Designing a minibinder for a methyltransferase domain

Target, a methyltransferase domain: MKRILDACCGSRMFWFDKSNQDVIFMDKRQLQTNLCDGRKLEVNPDIVADFRNMPFDDESFYMVVFDPPHLLRGGDKSWLVQKYGRLNETWPEDLKQGFDECMRVLKPNGTLIFKWNEEQIKLSEILKVIDYVPLIGNKRSKTHWLVFMKGAEQ

Starting minibinder: GEEEFEAAVEELVKAGLIKNPKDVRLYGKEAMKEFGLTPEQVRRVFKAYRPKSVEELEEALEKAVKKVKKEAAEN

Nothing here is measured: all structures and effects on binding are computed predictions.

1. The F35M variant, set against the starting sequence, is a weaker predicted binder of the target. In the binder's second helix, Phe35 lies against the target's Leu35, Cys36, Asp37 and Trp79. Methionine yields no reliable bound arrangement, so its contacts cannot be read, but a flexible chain may fill this site less well than a broad, rigid ring. The starting design remains the parent sequence, on which the next change is made.

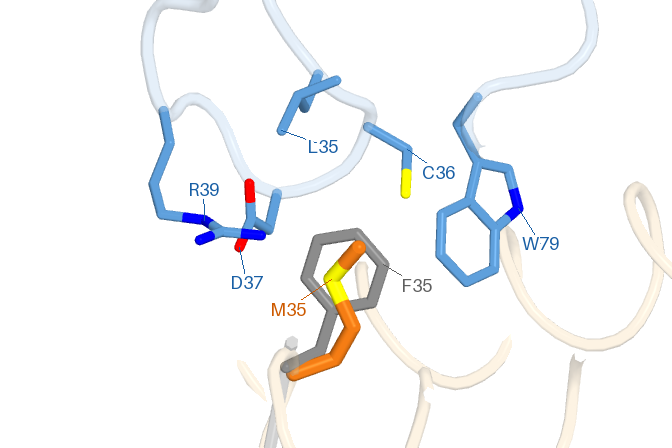
F35M, with the old side chain in gray, the new one in orange, and target Leu35, Cys36, Asp37, Arg39 and Trp79 in blue. Throughout, dashed lines are the polar contacts of just the one model drawn; the discussion ignores those that don't recur across predictions.

2. Within the binder, the K22E and L26I changes increase its predicted affinity for the target. Both are in helix 2. Lys22 only grazes target Glu119, whereas Glu22 forms a salt bridge with target Arg73 and rests against Glu119 and Gln120. Ile26 keeps leucine's contacts with target Leu71, Leu80 and Glu119 but not Gln120, and binder Glu58 loses a hydrogen bond to the Leu80 backbone. The new charge pair is a plausible source of the gain, though neither change is tested alone. Both are carried forward.

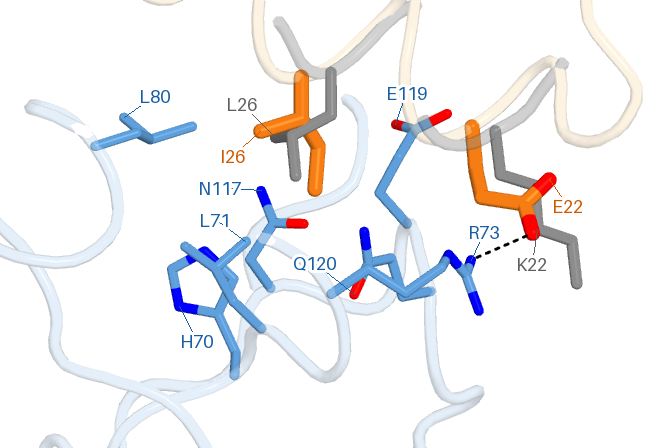
K22E and L26I among target Leu71, Arg73, Leu80, Glu119 and Gln120.

3. The N20D and D23Y design is assessed here, and its predicted binding is weaker than that of the parent sequence. In a binder loop, Asp20 turns a simple contact with target Arg73 into a salt bridge. In helix 2, Tyr23 gives up aspartate's salt bridge to Arg73 and hydrogen bond to target Gln120, bonding instead to the backbone of Arg73 and Gly74. The new interactions may not repay the loss of the old ones. Neither change is kept.

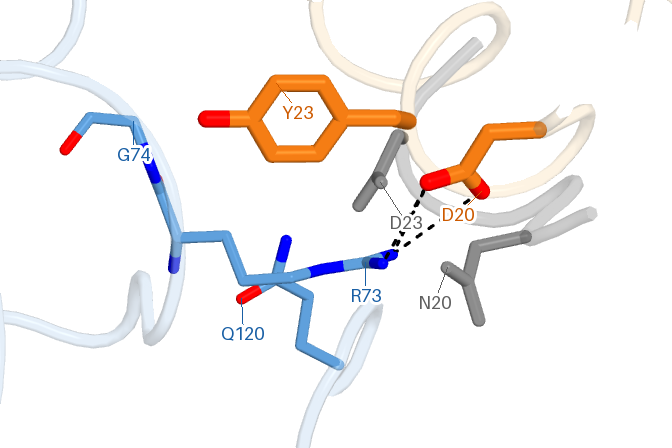
N20D and D23Y beside target Arg73, Gly74 and Gln120.

4. The L12V and A72E variant, set against the parent sequence, is predicted to be a roughly equivalent binder. Position 12 in helix 1 and position 72 in helix 4 have no lasting contact with the target before or after, which probably explains the tolerance. Binder Ile26 loses contact with target Leu71 at no evident cost. The parent sequence stays as it is.

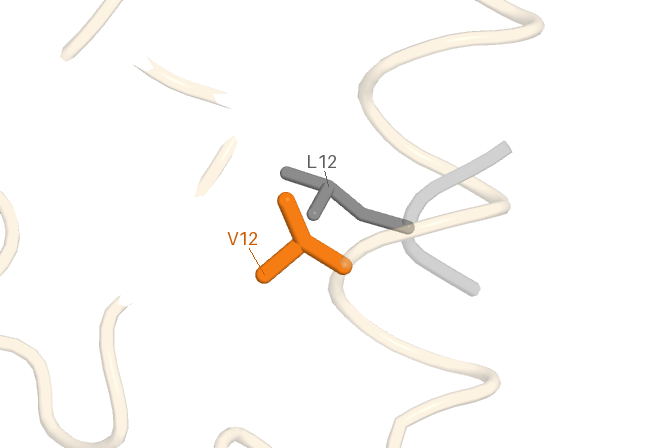
L12V, with no target residue close enough to be drawn.

5. Within the binder, the K52Q and V54I changes raise its computed affinity. Loop position 52 makes no sustained target contact with either side chain. In helix 4, Val54 scarcely reaches target Gly74, while the larger Ile54 settles against both Arg73 and Gly74. Elsewhere, binder Tyr27 gains a hydrogen bond to the Arg73 backbone, binder Lys29 pairs with target Glu119, and binder Lys33 no longer sits near the like charge of target Lys83. The contacts suggest better packing at position 54, although a contribution from Gln52 cannot be excluded. Both changes join the parent sequence.

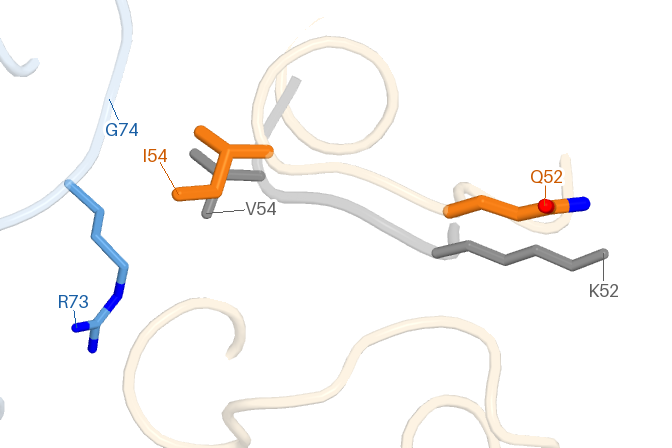
V54I and K52Q, shown with target Arg73 and Gly74.

6. For the R25Y and E30F design, predicted binding is far weaker than that of the parent sequence. In the parent's helix 2, Arg25 touches target Glu119. Binder Glu30 lies against target Trp79, Leu80 and Tyr84, with a salt bridge to Lys83 and a hydrogen bond to Tyr84. Phenylalanine can make neither polar interaction, and two new rings may crowd the site, but there is no dependable model of this complex to confirm it. The changes are dropped.

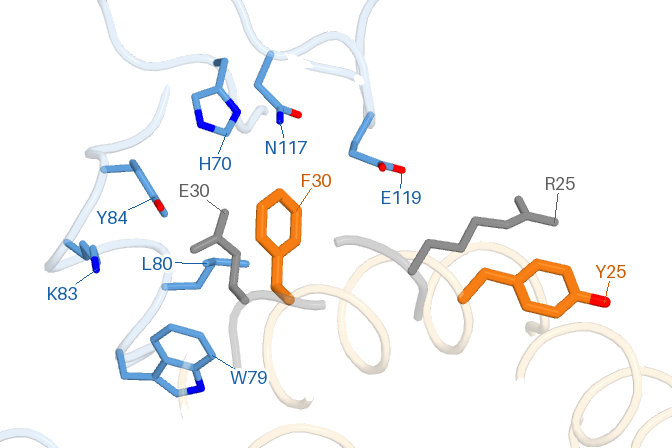
R25Y and E30F with target Trp79, Leu80, Lys83, Tyr84 and Glu119.

7. The D23I and I54E variant is a much weaker predicted binder than the parent sequence. Binder Asp23 normally pairs with target Arg73 and hydrogen-bonds to Gln120, while binder Ile54 covers target Arg73 and Gly74. The variant cannot be placed on the target with any certainty. It puts hydrocarbon where a charge has a partner and a charge where hydrocarbon packs, and either could be costly. Neither is retained.

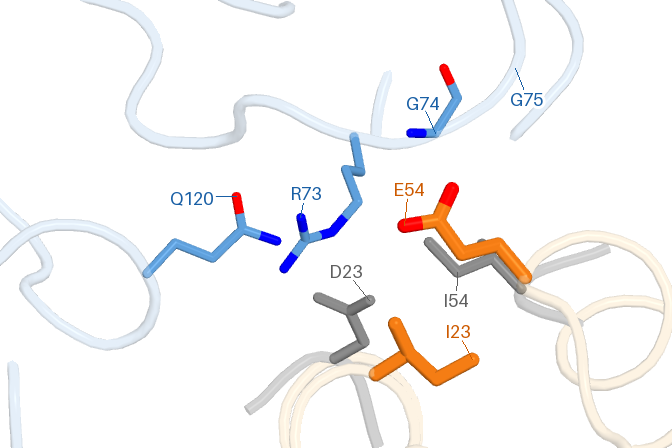
D23I and I54E near target Arg73, Gly74, Gly75 and Gln120.

8. Within the binder, the L17V change decreases its predicted affinity. Neither residue at this loop position holds a contact with the target. Even so, binder Asp23 loses its packing against target Arg73 and its hydrogen bond to Gln120, and binder Tyr27 loses its bond to the Arg73 backbone. New contacts from binder Glu2 to target Ser141 and binder Ile26 to target Gln120 apparently fail to compensate. Leu17 may help position helix 2, and it stays.

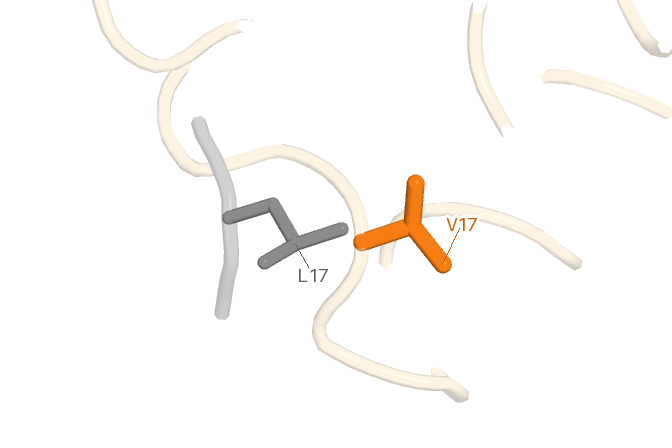
L17V, with the old binder laid onto the new pose and no target residue near enough to be drawn.

9. With the E58I design, modelled binding is far weaker than that of the parent sequence. From helix 4, Glu58 touches and hydrogen-bonds to target Ser78 and Trp79, including the Trp79 backbone. Isoleucine retains only the packing against Ser78. Binder Glu62 gains a contact with Trp79, while binder Glu34 loses one with target Leu35. A branched, nonpolar side chain may sit poorly beside these polar groups. The change is discarded.

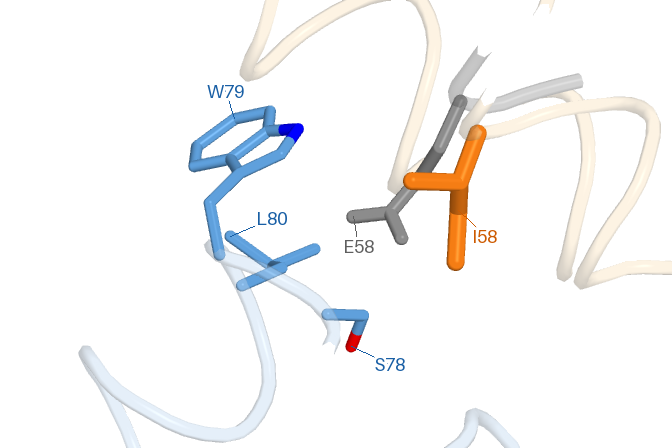
E58I next to target Ser78, Trp79 and Leu80.

10. The K29A and F35D variant, set against the parent sequence, is predicted to be a far weaker binder. Alanine removes the charge that pairs Lys29 with target Glu119, and aspartate replaces the ring that lies on target Leu35, Cys36, Asp37 and Trp79. No trustworthy complex emerges. An acid beside target Asp37 would probably be repelled, and design 1 already suggests the ring matters, but the share due to K29A is unknown. The parent sequence stands.

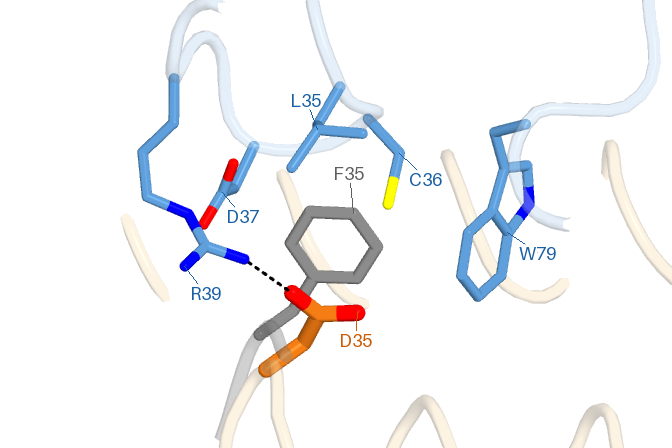
F35D with target Leu35, Cys36, Asp37, Arg39 and Trp79.

11. Together, the D23E and E34I changes sharply decrease the binder's predicted affinity. In the parent's helix 2, Glu34 forms salt bridges with target Arg39 and Lys83, makes a backbone hydrogen bond with Arg39, and touches target Leu35 and Trp79. Isoleucine cannot supply those bridges. Glu23 keeps aspartate's charge, but its extra length may disturb the fit with target Arg73 and Gln120. The modelled placement is too uncertain to separate these explanations, and both changes are set aside.

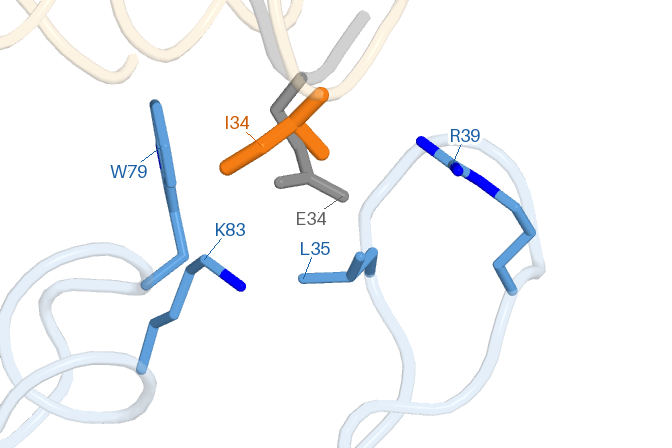
E34I among target Leu35, Arg39, Trp79 and Lys83.

12. The I26F and I54V design is assessed here, and its computed binding is far weaker than that of the parent sequence. Phe26 touches target Leu71 and Glu119 as isoleucine does. Nearby, however, binder Glu22 loses its salt bridge to target Arg73 and its packing against Glu119 and Gln120, and is left near the negative charge of Glu119. Val54 only brushes target Arg73 and Gly74. The ring may displace its neighbours while valine loosens the packing. Neither change is kept.

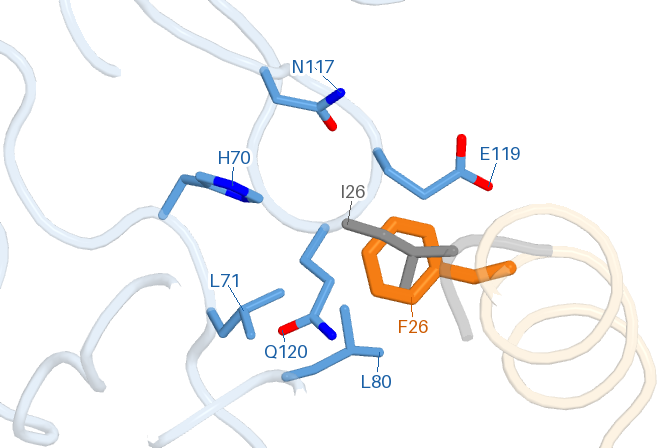
I26F with target His70, Leu71, Leu80, Asn117, Glu119 and Gln120.

13. The I54S variant, compared with the parent sequence, is a far weaker predicted binder. Serine trades isoleucine's packing against target Arg73 and Gly74 for a glancing contact with Gly74. Binder Tyr27 loses its hydrogen bond to the Arg73 backbone, binder Glu34 stops packing against target Arg39, and binder Lys33 again approaches target Lys83. This single change supports the idea that nonpolar bulk at position 54 steadies the wider interface. Ile54 stays.

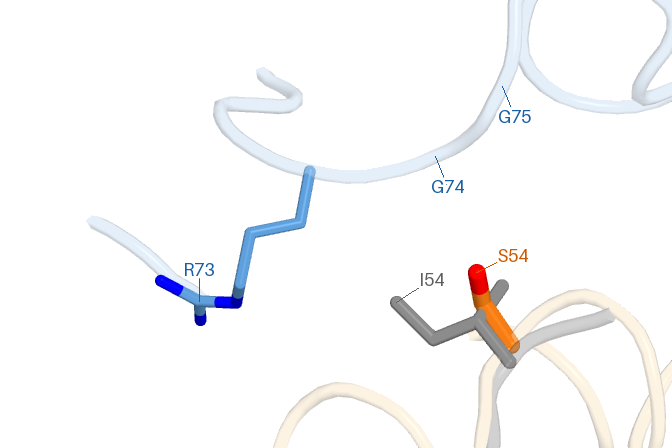
I54S beside target Arg73, Gly74 and Gly75.

14. Within the binder, the E30Q and E34D changes greatly reduce its expected affinity. Gln30 preserves the packing against target Trp79, Leu80 and Tyr84 and the hydrogen bond to Tyr84, but loses the salt bridge to Lys83. The shorter Asp34 keeps its Lys83 bridge and backbone hydrogen bond with target Arg39, yet loses the Arg39 bridge and its packing against target Leu35, Arg39 and Trp79. Binder Ala31 gains contact with Trp79, while binder Tyr27 loses its bond to target Arg73. Even conservative changes in charge and reach appear costly in combination, and these are not adopted.

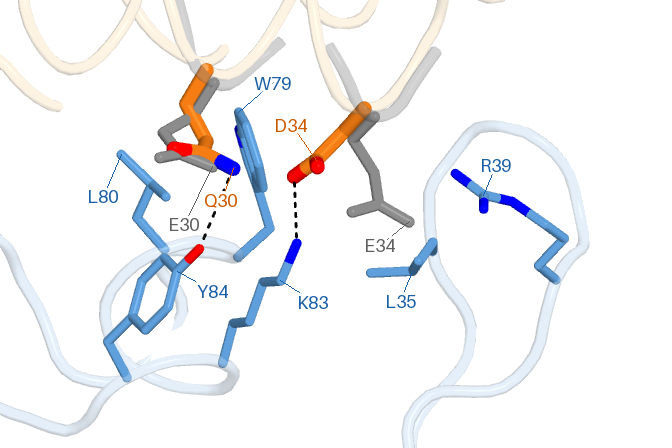
E30Q and E34D with target Leu35, Arg39, Trp79, Leu80, Lys83 and Tyr84.

15. For the E58S design, predicted binding is stronger than that of the parent sequence. Serine touches target Ser78 but makes none of glutamate's hydrogen bonds. Around it the interface shifts: binder Arg25 takes over from Lys29 in pairing with target Glu119, and binder Ile26 and Tyr27 gain contacts with target Leu80 and Gly74, respectively. Tyr27 loses its bond to target Arg73, and binder Glu30 leaves target Trp79. Since Ile58 also lacks glutamate's hydrogen bonds, their loss alone cannot explain design 9. A small polar residue may let the surfaces settle in a way that isoleucine prevents. E58S is carried forward.

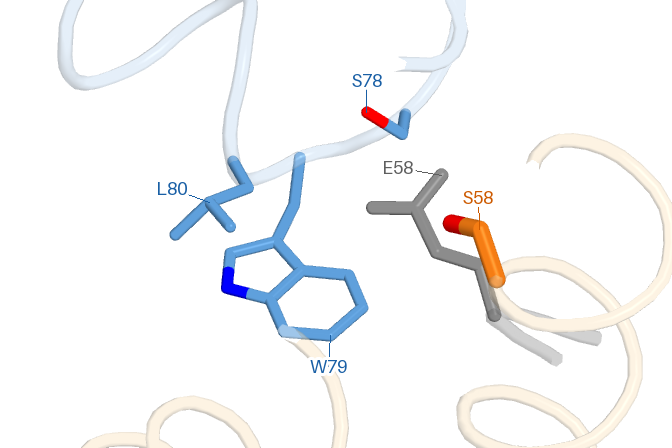
E58S next to target Ser78, Trp79 and Leu80.

16. The I26M and E30I variant, set against the parent sequence, is a much weaker predicted binder. In the parent, Ile26 contacts target Leu71, Leu80 and Glu119, and binder Glu30 now touches only Leu80. The variant has no credible bound structure, so contacts cannot explain the loss or assign it to either change. Both are left behind.

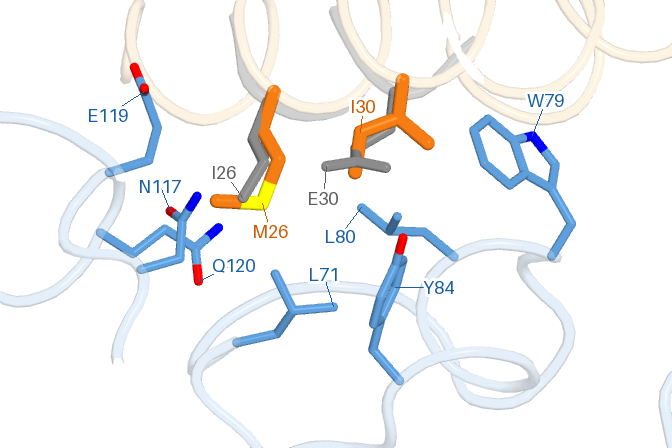
I26M and E30I among target Leu71, Trp79, Leu80, Tyr84 and Glu119.

17. The R25K and I26F changes greatly lower the binder's modelled affinity. Despite its positive charge, Lys25 keeps neither arginine's salt bridge nor its packing with target Glu119. Phe26 touches the same target residues as isoleucine, but binder Asn20 loses target Arg73, and binder Glu22 loses Glu119 and Gln120. New contacts from binder Glu34 to target Lys83 and binder Glu62 to the target Trp79 backbone seem insufficient. Glu22 is disturbed in both designs containing Phe26, hinting at crowding, though neither isolates it. The parent sequence is unchanged.

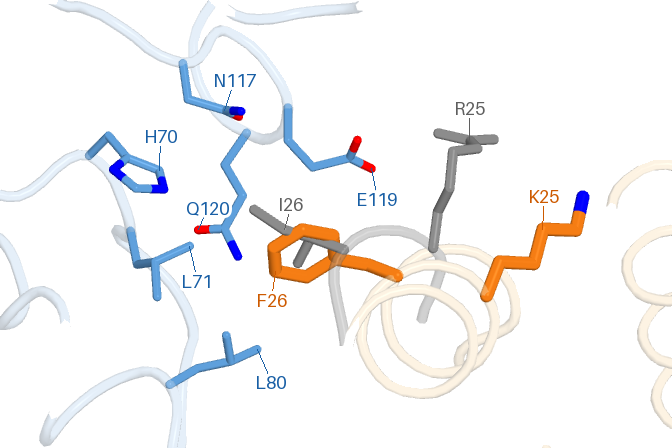
R25K and I26F with target His70, Leu71, Leu80, Glu119 and Gln120.

18. The E34Y design is assessed here, and its predicted binding is weaker than that of the parent sequence. Tyrosine lies against target Leu35, Arg39 and Lys83 and keeps the backbone hydrogen bond with Arg39, but forfeits both salt bridges. Binder Glu30 regains target Trp79 and Lys83, while binder Ile26 and Ser58 lose target Leu71 and Ser78, respectively. Extra packing seems a poor substitute for a negative charge between two basic residues. Glu34 is retained.

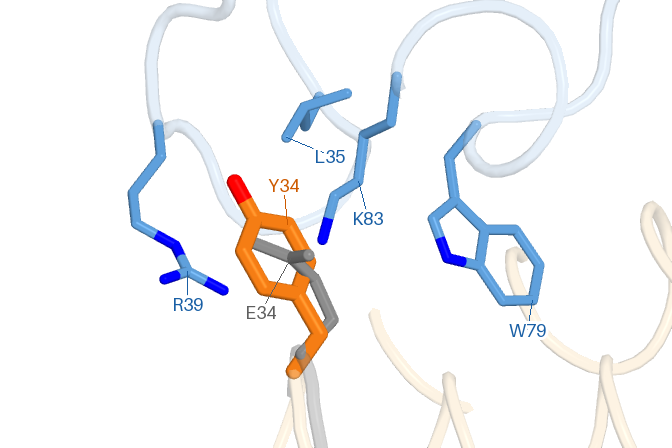
E34Y among target Leu35, Arg39, Trp79 and Lys83.

The best design overall is design 15, which carries K22E, L26I, K52Q, V54I and E58S. It is predicted to bind far more strongly than the starting minibinder, and its interface is modelled with confidence.

Final sequence: GEEEFEAAVEELVKAGLIKNPEDVRIYGKEAMKEFGLTPEQVRRVFKAYRPQSIEELSEALEKAVKKVKKEAAEN

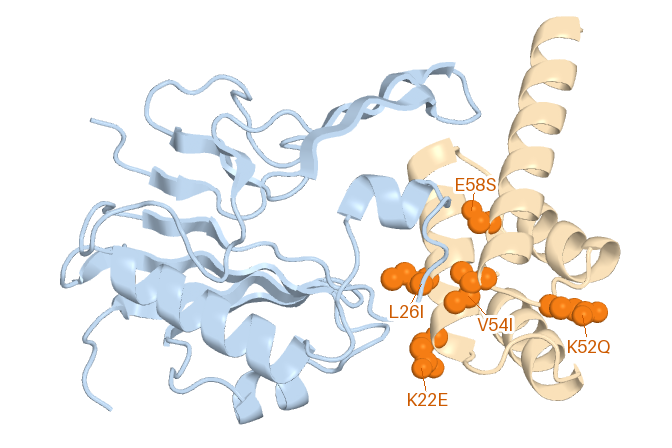
The whole final complex, with the target in pale blue, the binder in pale orange and side chains that differ from the start as orange spheres.

Against this target, the predictions favor a binder whose second and fourth helices combine matched charges with closely fitted packing. They favor acids at binder positions 22 and 23 for target Arg73, arginine at 25 for target Glu119, and glutamate at 34, long enough to bridge target Arg39 and Lys83. Binder Glu30 is also worth keeping, although, like positions 22, 23, 25 and 26, it is only ever changed alongside another residue.

For packing, the predictions favor phenylalanine at binder position 35 against target Leu35, Cys36, Asp37 and Trp79, isoleucine at 26 against target Leu71 and Leu80, and isoleucine at 54 over target Arg73 and Gly74. Beside target Ser78, a small polar serine suits binder position 58. Binder Tyr27 and the helix 4 residues Leu61, Glu62, Val65, Lys66 and Lys69 add further contacts, but their alternatives are untested.

The predictions disfavor removing the paired acids, shrinking position 54, and placing isoleucine at 58 or, less certainly, a ring at 26. They also argue for keeping binder Leu17, which appears to support the interface from outside it.